# Substitutions in a minibinder against an ArsR/SmtB transcription factor

The starting design is a helical minibinder of 86 residues, modelled against an ArsR/SmtB family transcription factor from Deinococcus.

Target: MTVATREMQITDMLEALTDPVRVELLRVLREGHEHCQHLPDYLGIHVSDLTKSMNLPQPTVSRHLARLRQVGLVRVERRAQWMYYTRDEAVIASLKQQFNQL

Starting design: SIEELRPSTLFDILLERLEAHAPAMGLIKEAYERADELGLGERERKRFLRDALYGIVARLAEKDPELKRAIEREIRAERRRRAARS

Predicted structure:
């Protein structure tokens, strides 16, 4: 991988973080993890609960979640017909590590 | 001074307060794009991006007292760690 290729990936993540709806989604996901990470079966937050927390139509929330997933900032776990979202903490750590190189 | 903190520490502070600093992410992205446009060598590129990050955060801290306090708190913590090592 070239240096330019790695930095294109960081710019995609940074662009995703410029939208206040996506920023708020990441915050809600972080708070859920902080409160529930001790639970052995925690899968994340169901999309319907995210929709309620955001007070936005589900298609809007789903579009933002799709963008966050596309750039790698969130993951989705499917259990039966339900979709659960979490922050990808390894990707967040990798993003921070790029700044360690400066 | 803000330069007592590592760039990763400053990015952590921004990320913890992301809803207040979403504009910073756009400015950092633009700095990466500008470094590409300038065709900088690897060492000069890292210096350019480092200087841009410090400048962006410094300017935001002038306008955001909570960000300024977070940075000052981290500087004090870093100074304590250095004193304990000496």
């Amino acid at each position: 991988m070239t240096v330019a290729t790695r930095e294109m990936q960081i710019t995609d993540m940074l662009e995703a973080l410029t939208d206040p709806v996506r920023v708020e989604l990441l915050r809600v996901l972080r708070e859920g993890h902080e409160h529930c990470q001790h639970l052995p079966d925690y899968l994340g937050i169901h999309v319907s609960d995210l929709t309620k927390s955001m007070n936005l139509p589900q298609p809007t929330v789903s579009r933002h979640l799709a963008r966050l997933r596309q750039v790698g900032l969130v993951r989705v776990e499917r259990r039966a017909q339900w979709m659960y979202y979490t922050r990808d903490e390894a990707v967040i750590a990798s993003l921070k590590q790029q700044f360690n190189q400066l | 001074s803000i330069e007592e903190l590592r760039p990763s520490t400053l990015f952590d502070i921004l990320l913890e307060r992301l809803e207040a600093h979403a504009p910073a992410m756009g400015l950092i992205k633009e700095a990466y794009e500008r470094a590409d446009e300038l065709g900088l060598g690897e060492r000069e590129r890292k210096r350019f991006l480092r200087d841009a990050l410090y400048g962006i955060v410094a300017r935001l801290a002038e306008k955001d007292p909570e960000l300024k306090r977070a940075i000052e708190r981290e500087i004090r913590a870093e100074r304590r760690r250095r004193a304990a090592r000496s």

The binder's first helix lies against target L95, K96, F99 and N100. Its second runs along the target's early helices, from I10 to R27, and its third reaches target E7, F99 and the last residue, L102.

All structures and binding changes described here come from computation, and none has been checked by experiment. Each mutant is made from the best design so far, the incumbent, and compared with it.

## D to N at position 12

Binder D12, in the first helix, rests against target K96 and forms a salt bridge with it. Replacing it with N is predicted to improve binding, and the mutant becomes the incumbent.

N12 keeps the contact and hydrogen-bonds to K96. Elsewhere, binder Y32 reaches target F99, and binder D36 is no longer close to the similarly charged target E7. These shifts may contribute, and a neutral amide may also cost less to withdraw from water than a carboxylate.

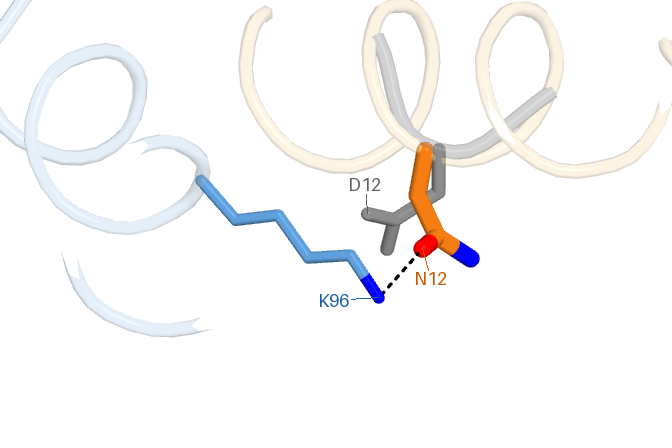
D to N at position 12 beside target K96, with the old side chain gray, the new one orange and target residues blue. Only one of the repeated predictions is pictured each time, with dashes for its possible hydrogen bonds; only those that persist from model to model count as bonds in the text.

## P to N at position 7 and L to K at position 49

Binder P7 sits against target F99 and L102, while binder L49, in the third helix, also touches L102. The calculation strongly disfavors this pair of substitutions.

No reliable pose emerges. Both put polar groups where nonpolar ones met a hydrophobic surface, a plausible cause, although their effects cannot be separated.

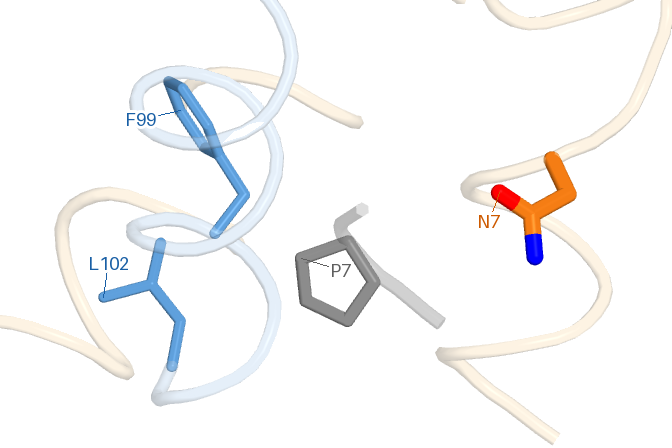
P to N at position 7, overlaid on the earlier design's pose, with target F99 and L102.

## I to V at position 28

In the second helix, binder I28 lies against target L14 and F99. Shortening it to V is predicted to impair binding.

V28 touches the same residues, so the contacts alone do not explain the result. With one carbon fewer, it probably fills the space less snugly.

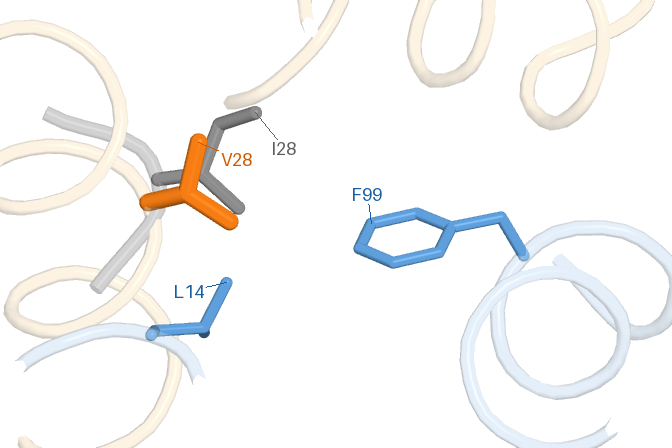
I to V at position 28, with target L14 and F99.

## L to V at position 15 and E to R at position 19

Binder L15 leans on target K96, and binder E19 only grazes target V23 and R27. Together, the substitutions are predicted to destabilize the complex.

V15 makes no consistent contact, and R19 brings a positive charge near target R27. Binder F11 and K29 also lose target L14 and T11, respectively. Shorter reach and charge repulsion could each be responsible.

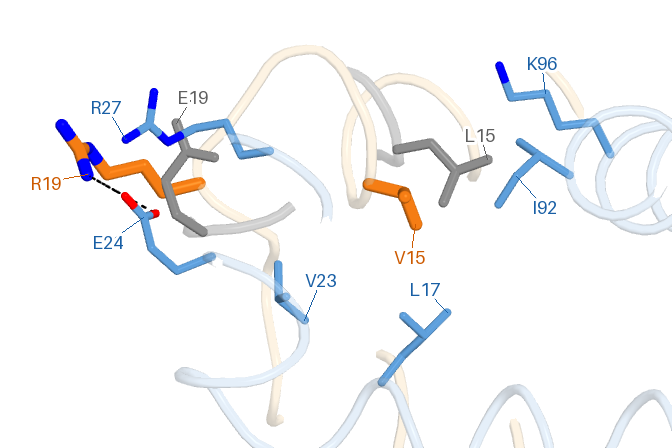
L to V at position 15 and E to R at position 19, with target residues including V23, R27 and K96.

## L to Q at position 15

The incumbent still has L15 against target K96. Q at this position is favored by the calculation and is carried forward.

Q15 hydrogen-bonds to target R87, on a strand. The start of the binder also resettles, with P7 trading target L102 for N100 and S8 meeting target K96. Glutamine's length and neutral amide seem to suit a site bordered by basic residues.

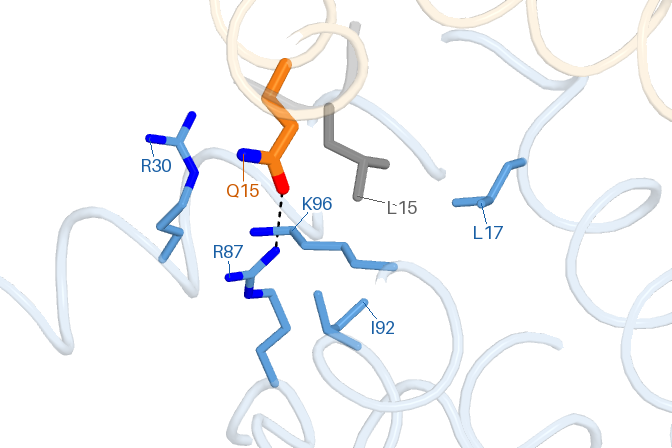
L to Q at position 15, with target residues including R30, R87 and K96.

## P to A at position 7

Binder P7 now nestles against target F99 and N100. The change to A is predicted to impair binding severely.

The mutant cannot be placed with confidence. Alanine favors helices but offers little surface, so the likely problem is the loss of nonpolar bulk beside target F99.

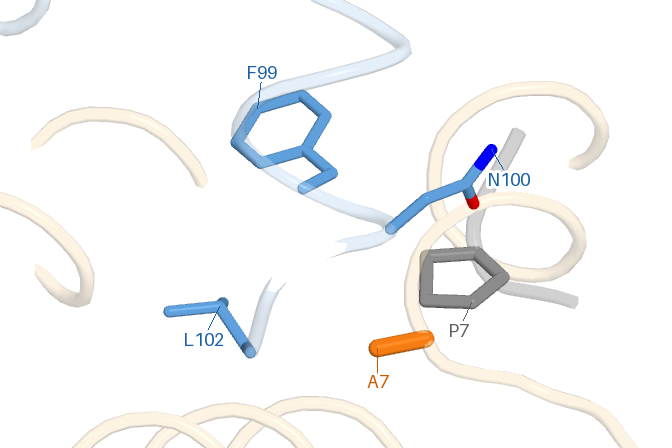
P to A at position 7, overlaid on the earlier design's pose, with target F99, N100 and L102.

## Y to N at position 32

From the second helix, binder Y32 spans target I10, T11, L14 and F99. With N in its place, the complex is predicted to be greatly destabilized.

The calculation finds no convincing arrangement. A short polar amide presumably cannot cover the broad, mostly hydrophobic patch that the ring occupies.

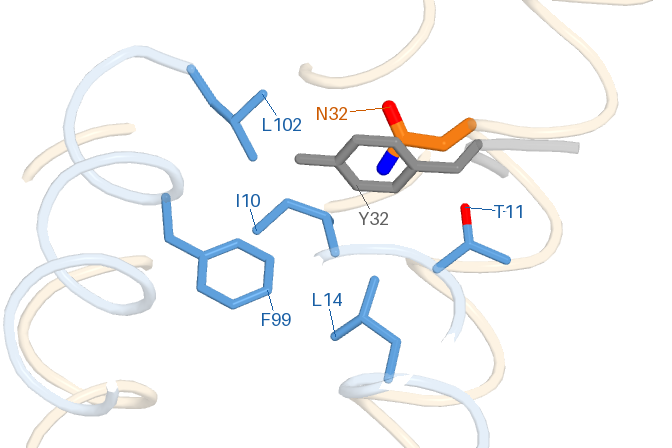
Y to N at position 32, with target residues including I10, T11, L14 and F99.

## Q to H at position 15 and R to K at position 50

Binder Q15 hydrogen-bonds to target R87, and binder R50, in the third helix, rests on target L102. This mutant is heavily disfavored by the calculation.

H15 merely brushes target R87, I92 and K96, while K50 still touches L102. The lost hydrogen bond is the more visible change, but lysine also lacks arginine's broad guanidinium group, so either substitution may matter.

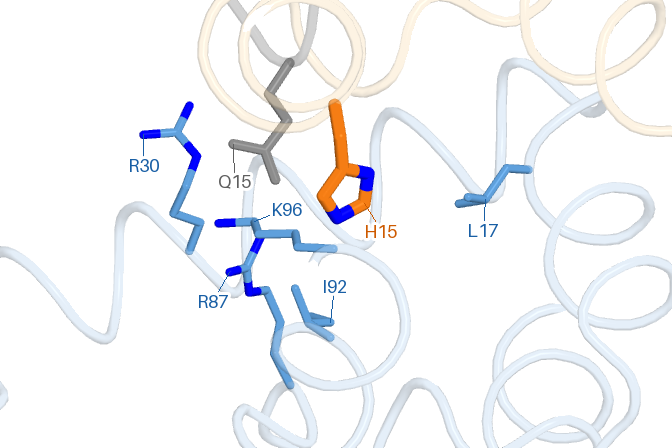
Q to H at position 15, with target residues including R87, I92 and K96.

## R to Q at position 6 and P to L at position 7

Binder R6, in the loop before the first helix, touches target N100, and P7 touches target F99 and N100. Predicted binding is essentially unchanged by the pair, so the incumbent stays.

Q6 retains its contact. L7 lies against target F99 and L102 and makes a backbone hydrogen bond with N100. Given the results with A and N, position 7 seems to need nonpolar bulk more than proline itself, although Q6 could mask an effect.

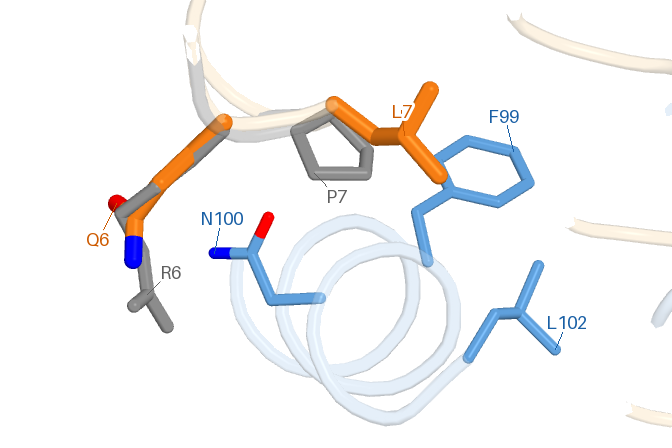
R to Q at position 6 and P to L at position 7, with target F99, N100 and L102.

## F to L at position 11

The ring of binder F11 sits among target L95, K96 and F99. The calculation disfavors L here.

Of those neighbors, L11 keeps only F99. Binder Q15 gains a backbone hydrogen bond with target R27, apparently too little to compensate. Leucine is hydrophobic but probably too small to span this site.

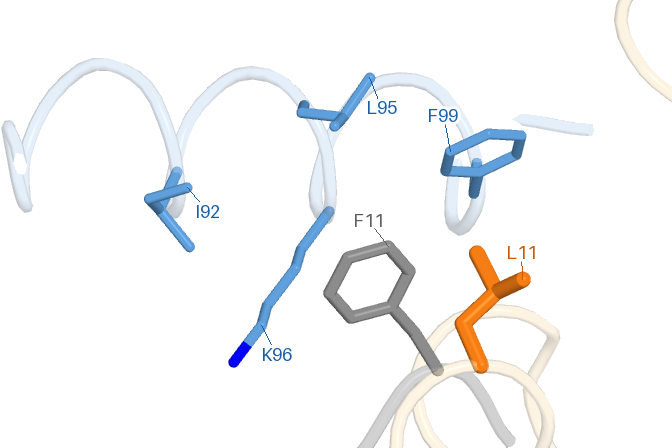
F to L at position 11, with target I92, L95, K96 and F99.

## Q to K at position 15

In the incumbent, Q15 is the hydrogen-bond partner of target R87. A large impairment of binding is predicted when it becomes K.

No dependable pose is found. Lysine cannot accept a hydrogen bond from arginine, and its charge is likely to be repelled by target R30, R87 and K96.

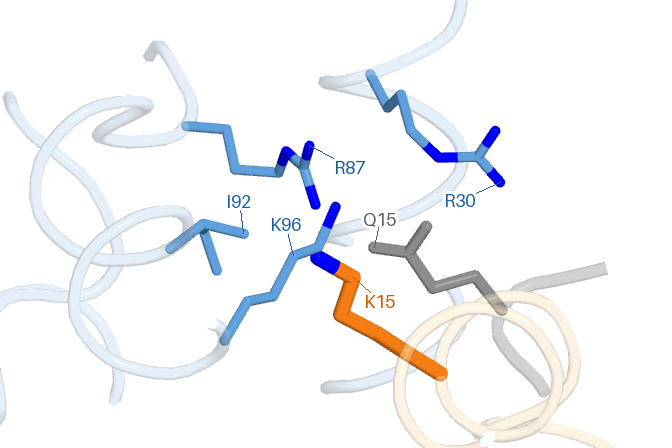
Q to K at position 15, overlaid on the earlier design's pose, with target R30, R87, I92 and K96.

## L to P at position 18 and G to R at position 26

Near the start of the second helix, binder L18 contacts target V23 and R27. Farther along, binder G26 scarcely reaches target T18. The two substitutions are predicted to stabilize the complex, and both pass into the new incumbent.

P18 sits against target E24 and R27, while R26 lies on T18. Proline is often tolerated in a helix's first turn, and arginine supplies surface and helical propensity that glycine lacks. Neither can be credited alone. The predicted gain comes despite binder E16 approaching the similarly charged target E31.

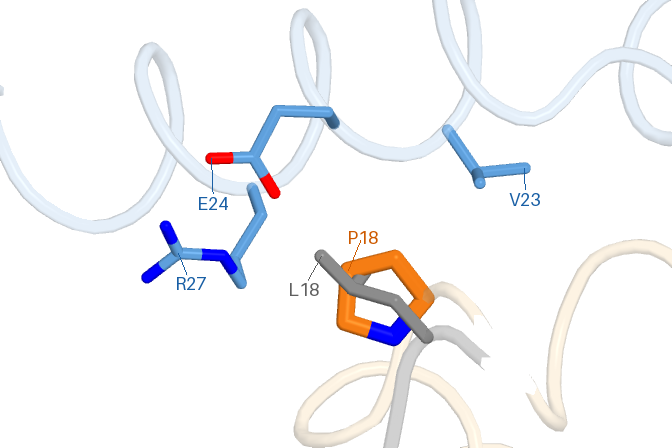
L to P at position 18, with target V23, E24 and R27.

## K to T at position 46 and R to G at position 50

In the third helix, binder K46 makes only glancing contact with target Q101 and L102, while R50 rests on L102. The combination is predicted to impair binding sharply.

T46 meets target Q101, but G50 hardly reaches L102, and binder Y32 loses target F99. Glycine removes a side chain and may loosen the helix, though T46 could share the blame.

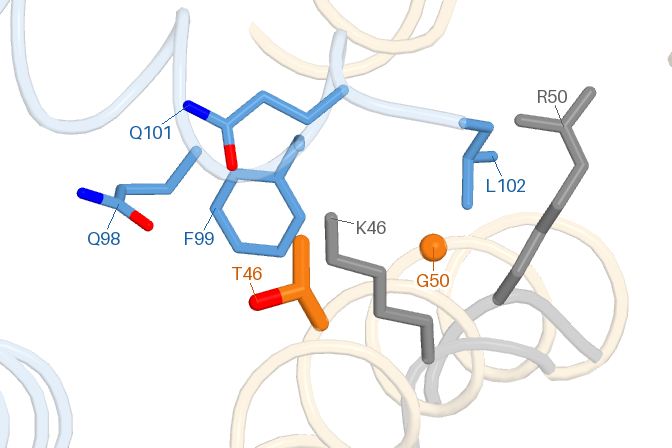
K to T at position 46 and R to G at position 50, with target Q98, F99, Q101 and L102.

## M to Y at position 25

Binder M25, in the second helix, contacts target L17. Y at this position is predicted to destabilize the complex.

Y25 touches target T18 and V23 as well as L17, yet binder Q15 loses its contact with target R30 and its hydrogen bond to R87. The rigid ring may shift the binder enough to disturb these interactions, so a wider footprint need not help.

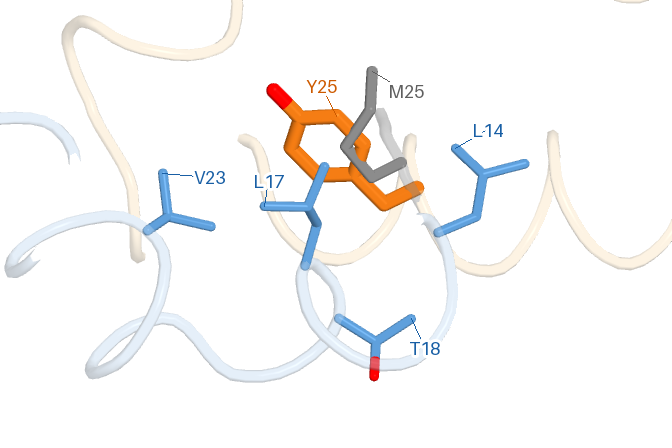
M to Y at position 25, with target L14, L17, T18 and V23.

## R to Y at position 50

This mutant alters only binder R50, the neighbor of target L102. It is strongly disfavored by the calculation.

The pose becomes too uncertain to interpret. A bulky neutral ring apparently cannot stand in for arginine's flexible chain and charged tip.

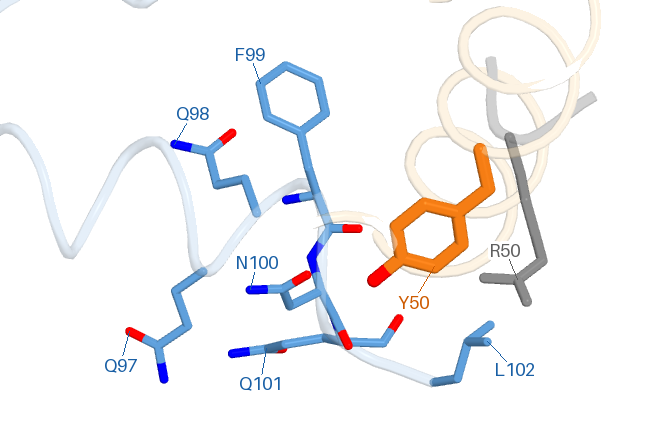
R to Y at position 50, overlaid near nothing but the drawn target residues Q97 through L102.

## Y to W at position 32 and R to E at position 50

Binder Y32 covers target I10, T11, L14 and F99, and R50 meets target L102. Changing both is predicted to destabilize the complex substantially.

W32 keeps I10 and L14 but trades T11 and F99 for target Q98. E50 leaves L102 and hydrogen-bonds to target Q101, while binder S8 loses its hydrogen bonds to target N100. The larger ring, the reversed charge or both may pull the interface out of register.

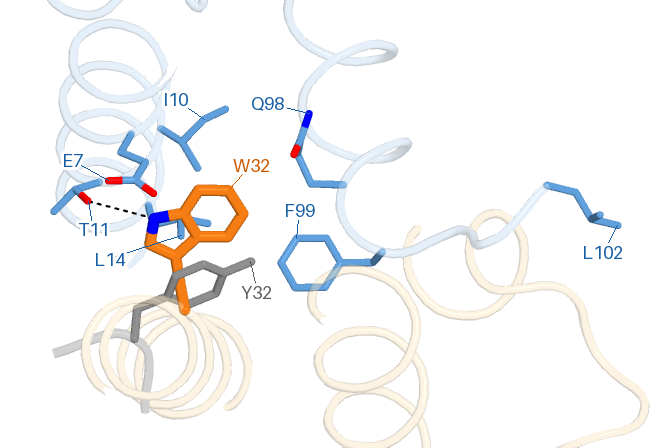
Y to W at position 32, with target residues including I10, T11, L14, Q98 and F99.

## R to H at position 50

Binder R50, still against target L102, is replaced by the shorter H. The substitution is predicted to impair binding greatly.

H50 contacts target Q101 instead. Binder Y32 loses target T11, and binder D36 again approaches target E7. Arginine's reach and guanidinium group may suit the target's chain end, where the starting design shows a hydrogen bond from R50 to the L102 backbone, but the incumbent's contacts do not fully explain this sensitivity.

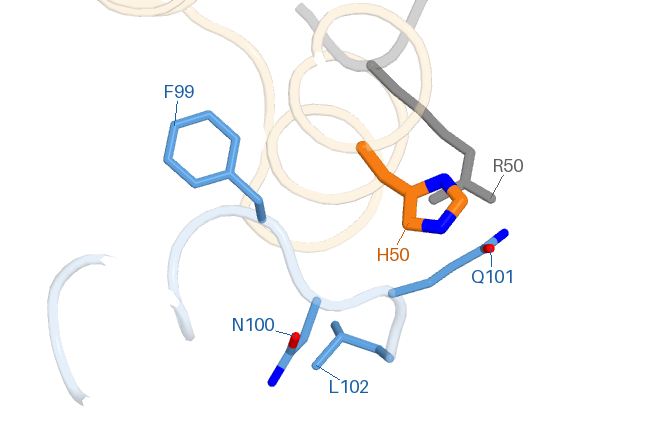
R to H at position 50, with target F99, N100, Q101 and L102.

## What the target wants from a binder

The best design overall carries D to N at position 12, L to Q at position 15, L to P at position 18 and G to R at position 26. It is strongly favored over the start by the calculation, and its interface is modelled with confidence.

Final design: SIEELRPSTLFNILQERPEAHAPAMRLIKEAYERADELGLGERERKRFLRDALYGIVARLAEKDPELKRAIEREIRAERRRRAARS

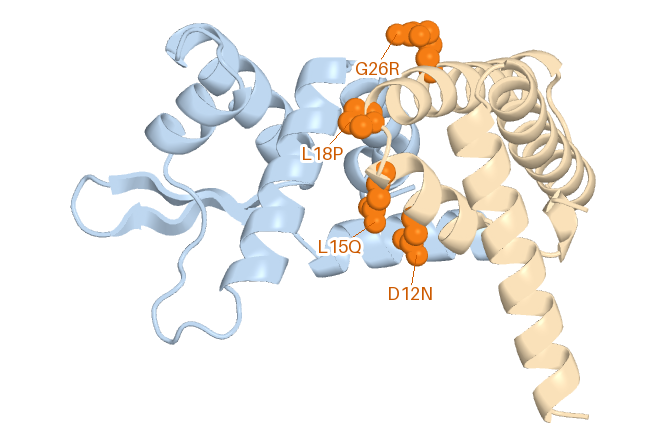
The final complex, with the target pale blue, the binder pale orange and side chains that differ from the start as orange spheres.

The predictions favor a closely fitted hydrophobic center around target F99. On the binder, that means nonpolar bulk at position 7 (P, or L alongside Q6), F at 11, I at 28 and Y at 32, with L49 and L53 contacting target L102 and F99, respectively. Smaller side chains at 7, 11, 28 and 32 are disfavored.

Along the target's basic edge, the predictions favor neutral amides on the binder: N12 for target K96 and Q15 for target R87. Binder P18 and R26 are favored as a pair, M25 is preferred to a tyrosine ring, and R50 is best left beside target L102, since every mutant that changes it is strongly disfavored.

The predictions argue against positive charge facing the target's basic residues, polar groups in the hydrophobic center, and extra bulk that gains contacts while displacing existing hydrogen bonds.